User: How does a nanobody grip a site where greasy side chains and exposed strand backbone lie among charges of both signs? The target is antibiotic biosynthesis monooxygenase from Cobetia.

Target: MIWVVATVTAKQGHGKDVFNELCAVAPTVREEDGCHAYHPCLDSERVASKDNEARPDTITVVEAWESHDALQAHRETEHMQRFRDNAGEWITDGDIRILSPAG

Starting nanobody: QVQLQESGGGLVQAGGSLRLSCAASGSISDFKSMGWYRQAPGKQRELVAAIISSGSTEYANSVKGRFTISRDNAANTVYLQMNSLKPEDTAVYYCNVKLWEGYDTIKSYWGQGTQVTVSS

The two are predicted to dock like this:
Amino acid sequence: MIWVVATVTAKQGHGKDVFNELCAVAPTVREEDGCHAYHPCLDSERVASKDNEARPDTITVVEAWESHDALQAHRETEHMQRFRDNAGEWITDGDIRILSPAG
Amino acid sequence: QVQLQESGGGLVQAGGSLRLSCAASGSISDFKSMGWYRQAPGKQRELVAAIISSGSTEYANSVKGRFTISRDNAANTVYLQMNSLKPEDTAVYYCNVKLWEGYDTIKSYWGQGTQVTVSS
């Protein structure tokens, strides 16, 4: 099992638009073979601090996949391509970290 | 891996024109945008103009109406026509290509830069 932290940056003022599109697709993602978790997140304003101020146009997706192959298949699905078609012009940056949890 | 080659920079008097070109080679599989950034000494690199995969264009406010970006799709080449140049346009101009990797990762590639100098 691998964990994934995806950091997606939206154009100024469009963080909610990207977040909403990810939330719309998330139930379908959770039904994919090998998906153990898929949670689009915004920074919490309830627990923000000076050193961790909420970023309104950054979306963090916390994911768990059975294998690297399952993650790669997920990234090539038709529903994620539709997400990109719908939201891609709002997205200015994106990166993922693939993590091996400690035993 | 993408390799970028810029050309067309140089010295020009204020009010003049230059045309920059950038040829992209290597593996271009899932294009997001191609465009131009510039950096003047002591300043941050800033977007000048970009073409996104849909064909839409974006311009910095400071160059709207003076600069035109265009793309030769068959040759993977992007051009920047710079008219009515001003001394404040003096900078190193960098070609940039952004590719999608999946839906959540953007890989960014940069040219070596070409100097544009506008004398008063």

Advisor: It has to cover nonpolar surface while finding partners for the polar groups it takes away from water. All structures and binding outcomes here are computed, not measured. Numbering is sequential along each chain rather than by an antibody scheme. Each step mutates the nanobody and is compared with the template, the best design so far.

User: The first step is Lys32→His + Ile52→Phe. In CDR1, Lys32 hydrogen-bonds to the target's Ile91 backbone; in CDR2, Ile52 rests against its Glu89. What happens?

Advisor: The variant scores below the template. His32 bonds to the target backbone at Gly88 and Ile91, Phe52 still meets Glu89, and nanobody Ser56 gains a bond to Glu89. These contacts don't explain the drop.

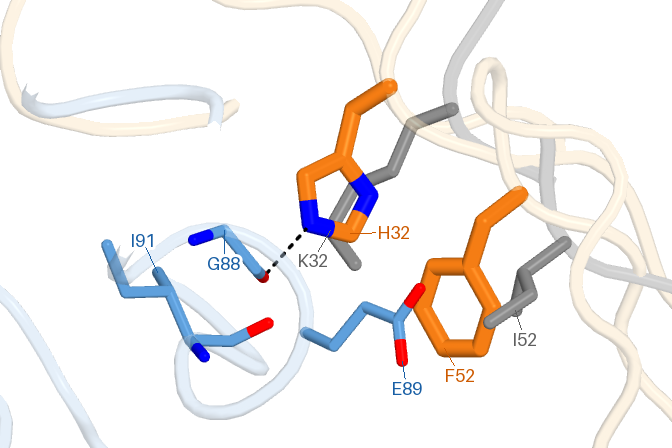
Lys32→His + Ile52→Phe near target Gly88, Glu89 and Ile91, with old side chains gray, new ones orange and target residues blue. Each close-up shows one of several predicted models, with close polar atoms joined by dashes; the discussion ignores those that don't recur across predictions.

User: What about Ile52→Val + Ser56→Thr? Ile52 leans on target Glu89, which Ser56 only grazes.

Advisor: It scores about level, and the template stays. Neither new residue holds a steady contact, suggesting that these particular contacts contribute little.

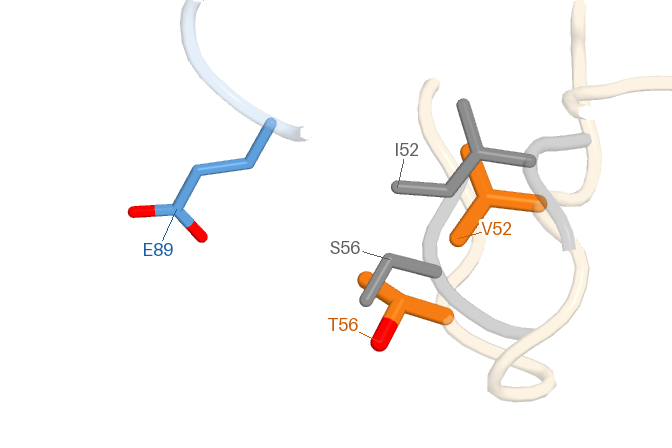
Ile52→Val + Ser56→Thr beside target Glu89.

User: In CDR3, Glu101's backbone bonds to target Arg75, while Ile106 lies against target Asp93 and pairs backbones with Gly94. How does Glu101→Pro + Ile106→Met fare?

Advisor: It is a far poorer predicted binder, with no reliable placement. Proline restricts the backbone and may distort the loop, though methionine could also contribute.

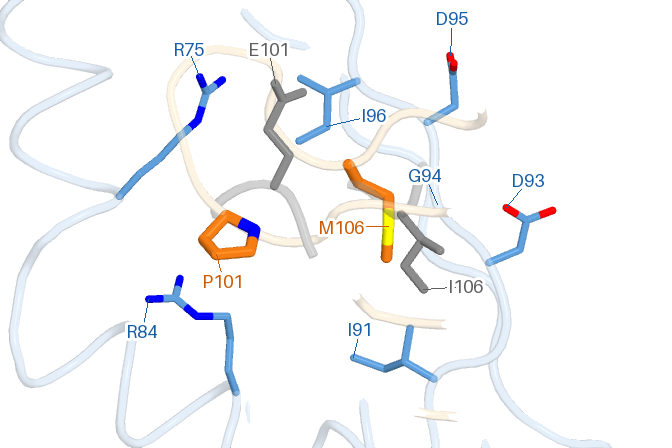
Glu101→Pro + Ile106→Met with target Arg75, Asp93 and Gly94.

User: And Trp100→Ile + Thr105→Ile? Trp100 covers target Arg84, Gly88 and Ile91, and Thr105 hydrogen-bonds to target Arg75.

Advisor: This scores far below the template, and its position is uncertain. Isoleucine probably cannot replace the broad indole face, and a hydroxyl disappears at 105 too.

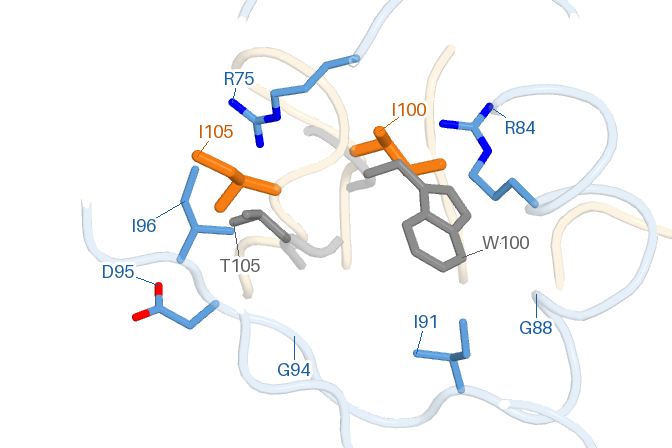
Trp100→Ile + Thr105→Ile laid onto the template's pose, near target Arg75, Arg84 and Ile91.

User: Next is Ile52→Phe + Tyr103→Gly + Thr105→Ser. Ile52 meets target Glu89, and Thr105 target Arg75. Tyr103 hydrogen-bonds to the target's Tyr38 and His74, nestling among His74, Arg75, Met80, Phe83 and Arg84.

Advisor: The result is a much poorer predicted binder. The nanobody shifts, its Asp30 trading target Arg84 for Arg75. Gly103 makes only a backbone bond to Arg84, while Phe52 and Ser105 skim the surface. Emptying the tyrosine's pocket is the likeliest cause.

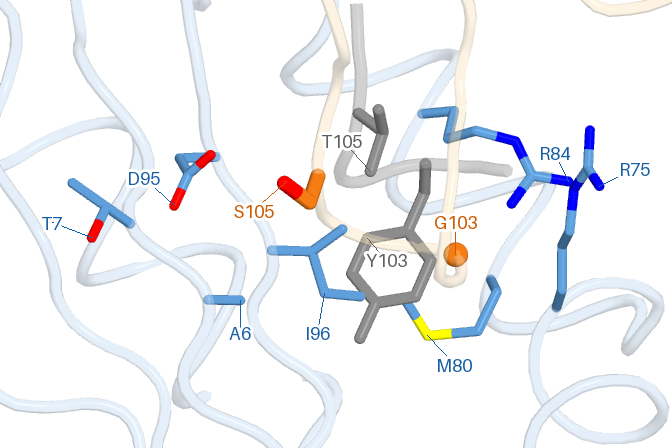
Tyr103→Gly + Thr105→Ser with target Arg75, Met80 and Arg84.

User: What of Ser56→Asn + Thr105→Ala + Ile106→Val? The originals respectively brush target Glu89, bond to Arg75, and lie along Asp93 and Gly94.

Advisor: The variant scores well below the template, without a dependable binding mode. Trimming neighbouring side chains may loosen CDR3 from the target strand.

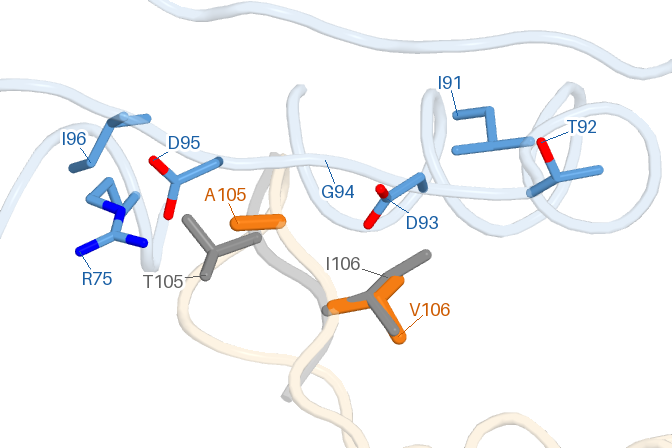
Thr105→Ala + Ile106→Val laid onto the template's pose, beside target Arg75, Asp93 and Gly94.

User: Consider Tyr103→His + Asp104→Ser. Tyr103 fills its pocket. Asp104 salt-bridges target Arg75, pairs backbones with Asp95 and touches Ile96, but sits near the like-charged Glu63.

Advisor: Predicted binding is far poorer, and no convincing arrangement emerges. Any relief from repulsion is probably outweighed by losing the salt bridge, the larger ring, or both.

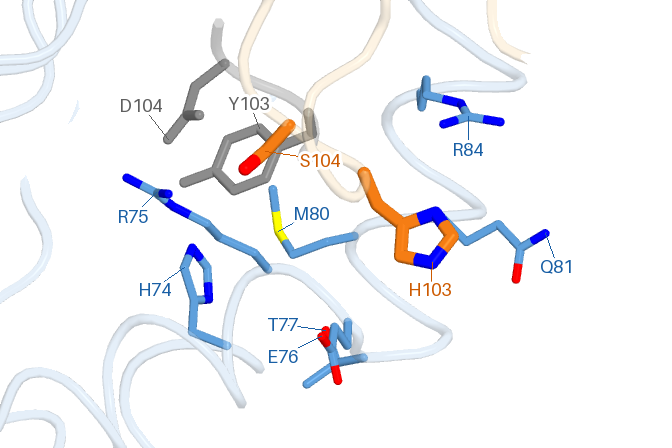
Tyr103→His + Asp104→Ser near target His74, Arg75 and Met80.

User: How about Phe31→Leu + Glu101→Asp + Thr105→Ser? Phe31 in CDR1 has no steady contact, while Glu101's backbone and Thr105 bond to target Arg75.

Advisor: This scores above the template and replaces it, carrying all three mutations forward. Asp101 keeps the backbone bond and adds a salt bridge to Arg75, Ser105 makes only glancing contact, and Leu31 has no steady partner. The shorter acid plausibly places its charge better, though its effect isn't isolated.

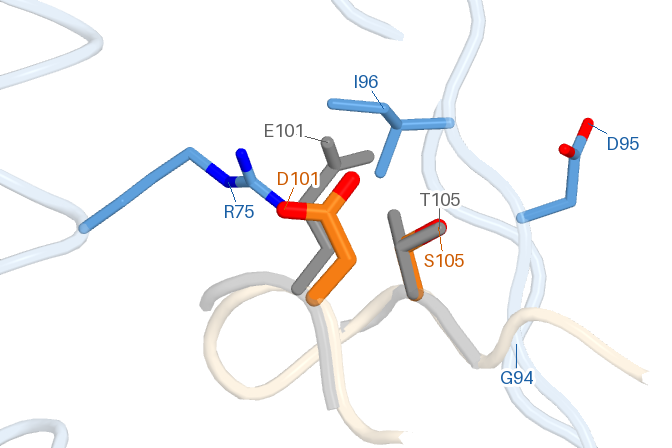
Glu101→Asp + Thr105→Ser with target Arg75, Gly94 and Asp95.

User: Then comes Glu58→Tyr + Ser105→Arg + Ile106→Lys. Glu58 in CDR2 salt-bridges target Lys11, Ser105 brushes Arg75, Gly94 and Asp95, and Ile106 lies against Asp93.

Advisor: It is a far poorer predicted binder, with no trustworthy pose. The acid facing Lys11 is gone, and the long cations may crowd the strand or repel Arg75.

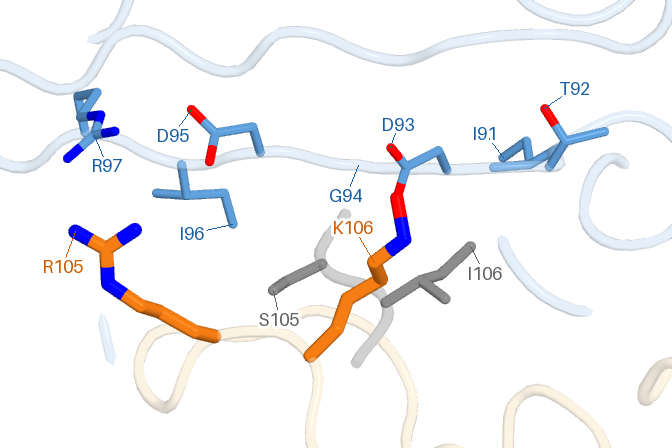
Ser105→Arg + Ile106→Lys along target Asp93, Gly94 and Asp95.

User: And Ser54→Asn + Gly102→Arg + Asp104→Ser? Ser54 in CDR2 hydrogen-bonds to target Glu89, Gly102's backbone to Arg84, and Asp104 pairs with Arg75.

Advisor: The combination scores far below the template and cannot be placed reliably. Adding a cation and removing an acid likely suits this arginine-rich patch badly.

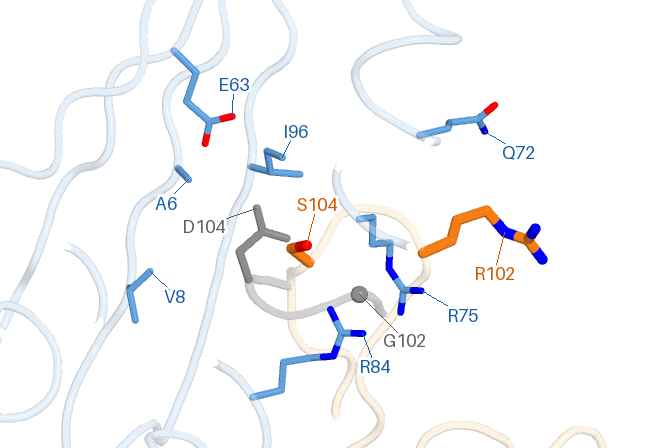
Gly102→Arg + Asp104→Ser near target Glu63, Arg75 and Arg84.

User: What does Trp100→Gln + Tyr103→Ser + Ile106→Met do? The rings flank target Arg84, and Ile106 sits on its Asp93.

Advisor: It makes a much poorer predicted binder, of uncertain orientation. Smaller polar side chains presumably leave bare the surface both rings covered.

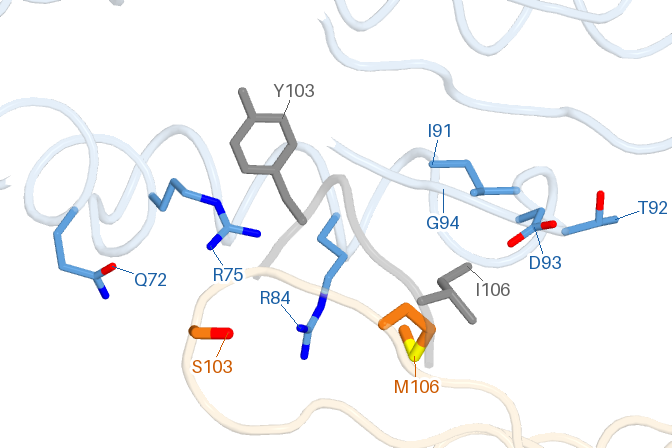
Tyr103→Ser + Ile106→Met laid onto the template's pose, near target Arg75, Arg84 and Asp93.

User: Take Lys98→Asp + Ser105→Pro, both in CDR3. Lys98 grazes target Thr92, and Ser105 lightly touches Arg75, Gly94 and Asp95.

Advisor: The pair scores far below the template, with no settled placement. Asp98 may repel target Asp93, and proline may disturb the backbone pairing on either side of 105.

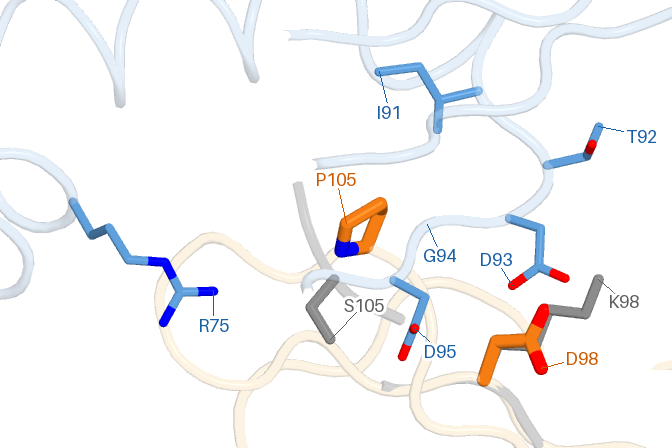
Lys98→Asp + Ser105→Pro laid onto the template's pose, beside target Thr92, Asp93 and Asp95.

User: What about Asp30→Asn + Ser105→Thr? Asp30 in CDR1 salt-bridges target Arg84, while Ser105 skims Arg75 and the strand.

Advisor: Predicted binding is far poorer. Asn30 merely brushes Arg84, and Thr105 stays in light contact. Since the starting design accommodates threonine, the lost charge is the stronger suspect.

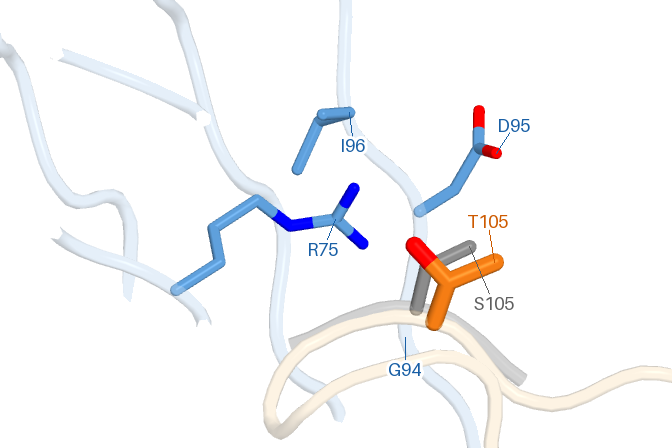
Ser105→Thr with target Arg75, Gly94, Asp95 and Ile96.

User: And Glu58→Arg + Tyr103→Pro, replacing the partner of target Lys11 and the ring in the pocket?

Advisor: It scores below the template. Arg58 puts positive charge beside Lys11, Pro103 reaches only target Arg75 and Met80, and nanobody Asp101 loses its salt bridge. Repulsion and an underfilled pocket could both contribute.

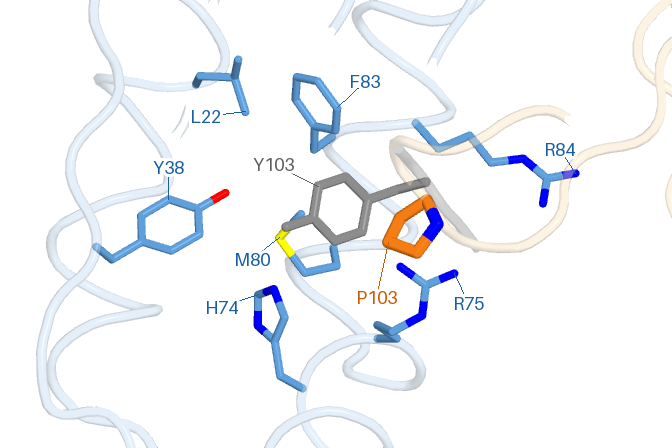
Tyr103→Pro among target Tyr38, His74, Arg75, Met80 and Phe83.

User: Next is Lys32→Ile + Asp104→Asn + Ser105→Arg. Lys32 bonds to the target's Ile91 backbone, Asp104 salt-bridges its Arg75, and Ser105 grazes that arginine.

Advisor: This is a far poorer predicted binder, lacking a credible pose. Isoleucine's side chain cannot hydrogen-bond, and the loop turns more positive near Arg75; either could hurt.

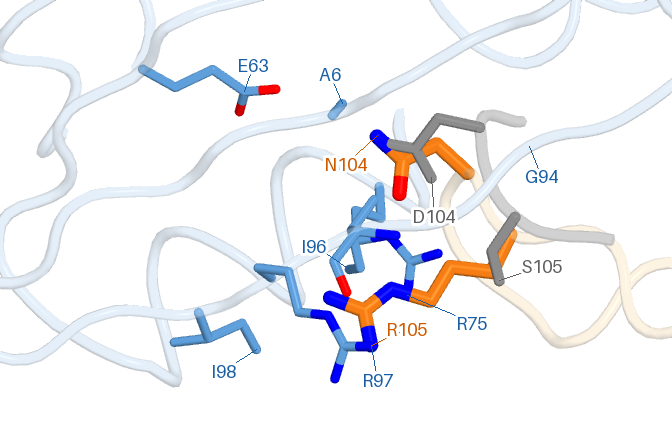
Asp104→Asn + Ser105→Arg laid onto the template's pose, near target Glu63, Arg75 and Ile96.

User: How does Ile52→Phe + Glu58→Asp fare? Ile52 rests on target Glu89, and Glu58 pairs with target Lys11.

Advisor: It is a better predicted binder, and both mutations enter the template. Phe52 lies against Glu89, Asp58 keeps the salt bridge, and nanobody Ser56 gains a hydrogen bond to Glu89. CDR2 may sit more snugly, but Phe52 also appears in poorer variants, so it cannot take the credit alone.

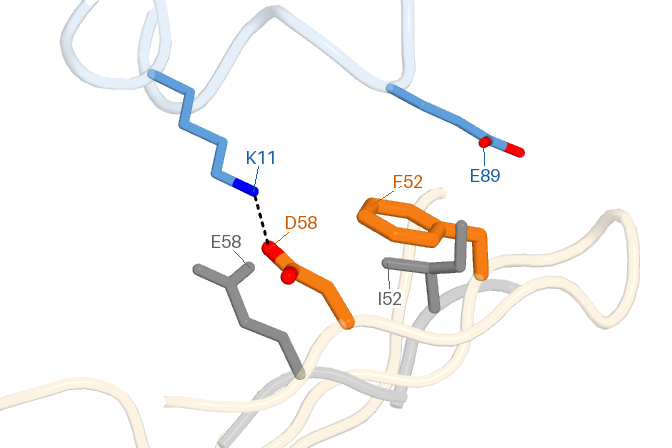
Ile52→Phe + Glu58→Asp with target Lys11 and Glu89.

User: What of Lys32→His + Asp104→Thr? Lys32 bonds to the target's Ile91 backbone, and Asp104 holds its Arg75 and Asp95.

Advisor: The variant scores far below the template. His32 bonds to the target backbone at Gly88 and Ile91. Thr104 meets target Val8 and Phe83 in place of its old partners, and nanobody Asp101 lets go of Arg75. Nonpolar contact apparently cannot replace that polar network.

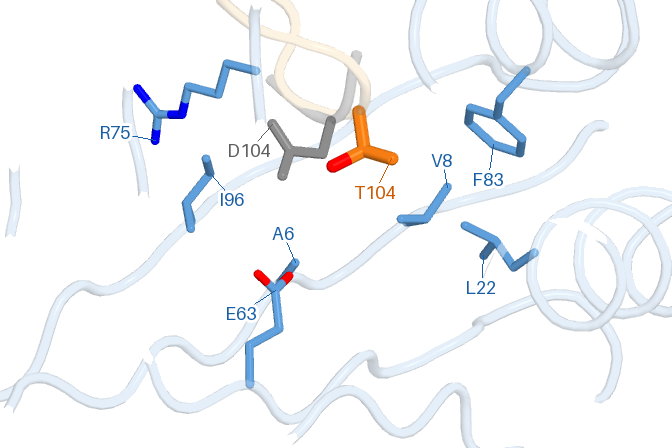
Asp104→Thr near target Val8, Glu63, Arg75 and Phe83.

User: And Ser56→Gly + Asp104→Thr? Ser56 now hydrogen-bonds to target Glu89, and Asp104 has the same partners as before.

Advisor: Again, a far poorer predicted binder. Gly56 only brushes Glu89, and Thr104 touches target Val8. Nanobody Asp30 loses its salt bridge, and Lys98 and Asp101 lose hydrogen bonds. The shared mutation points to Asp104 as a support for the wider interface, though it is never changed alone.

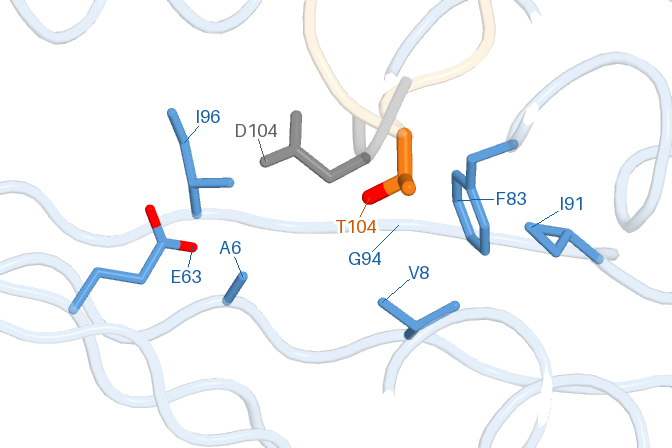
Asp104→Thr with target Val8, Glu63 and Ile96.

User: Which design comes out best, and what does this target want?

Advisor: The best carries Phe31→Leu + Ile52→Phe + Glu58→Asp + Glu101→Asp + Thr105→Ser. It scores far above the start, with a confidently predicted interface.

Final nanobody: QVQLQESGGGLVQAGGSLRLSCAASGSISDLKSMGWYRQAPGKQRELVAAIFSSGSTDYANSVKGRFTISRDNAANTVYLQMNSLKPEDTAVYYCNVKLWDGYDSIKSYWGQGTQVTVSS

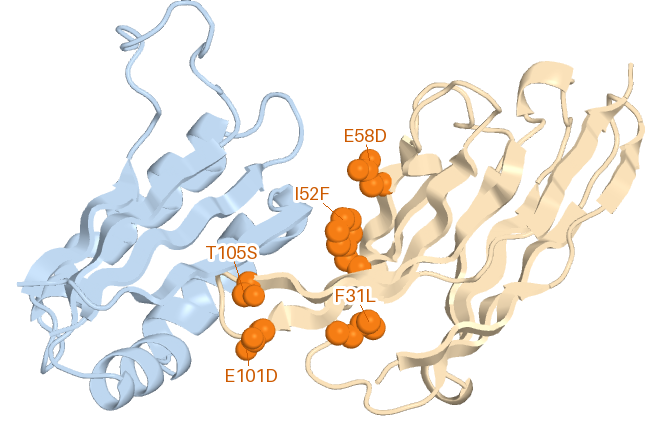
The final complex, with the target pale blue, the nanobody pale orange and side chains that differ from the start as orange spheres.

The predictions favor an interface built around CDR3, although the mutations come in groups and individual roles are inferred. Nanobody Tyr103 fills the pocket by target His74, Met80 and Phe83, and Trp100 covers Arg84, Gly88 and Ile91, so both positions suit large aromatics. Asp104 and Ile106 pair with the target strand, with glycine at 102 and a small hydroxyl side chain at 105.

They also favor acids facing the target's cations: Asp101 and Asp104 at Arg75, Asp30 at Arg84, and Asp58 at Lys11. Nanobody Lys32 bonds to the target backbone, Lys98 pairs with Asp93, and Phe52, Ser54 and Ser56 surround Glu89.

The changes to avoid, on these predictions, are shrinking the CDR3 aromatics, neutralizing or reversing those acids, and adding proline or further positive charge to CDR3.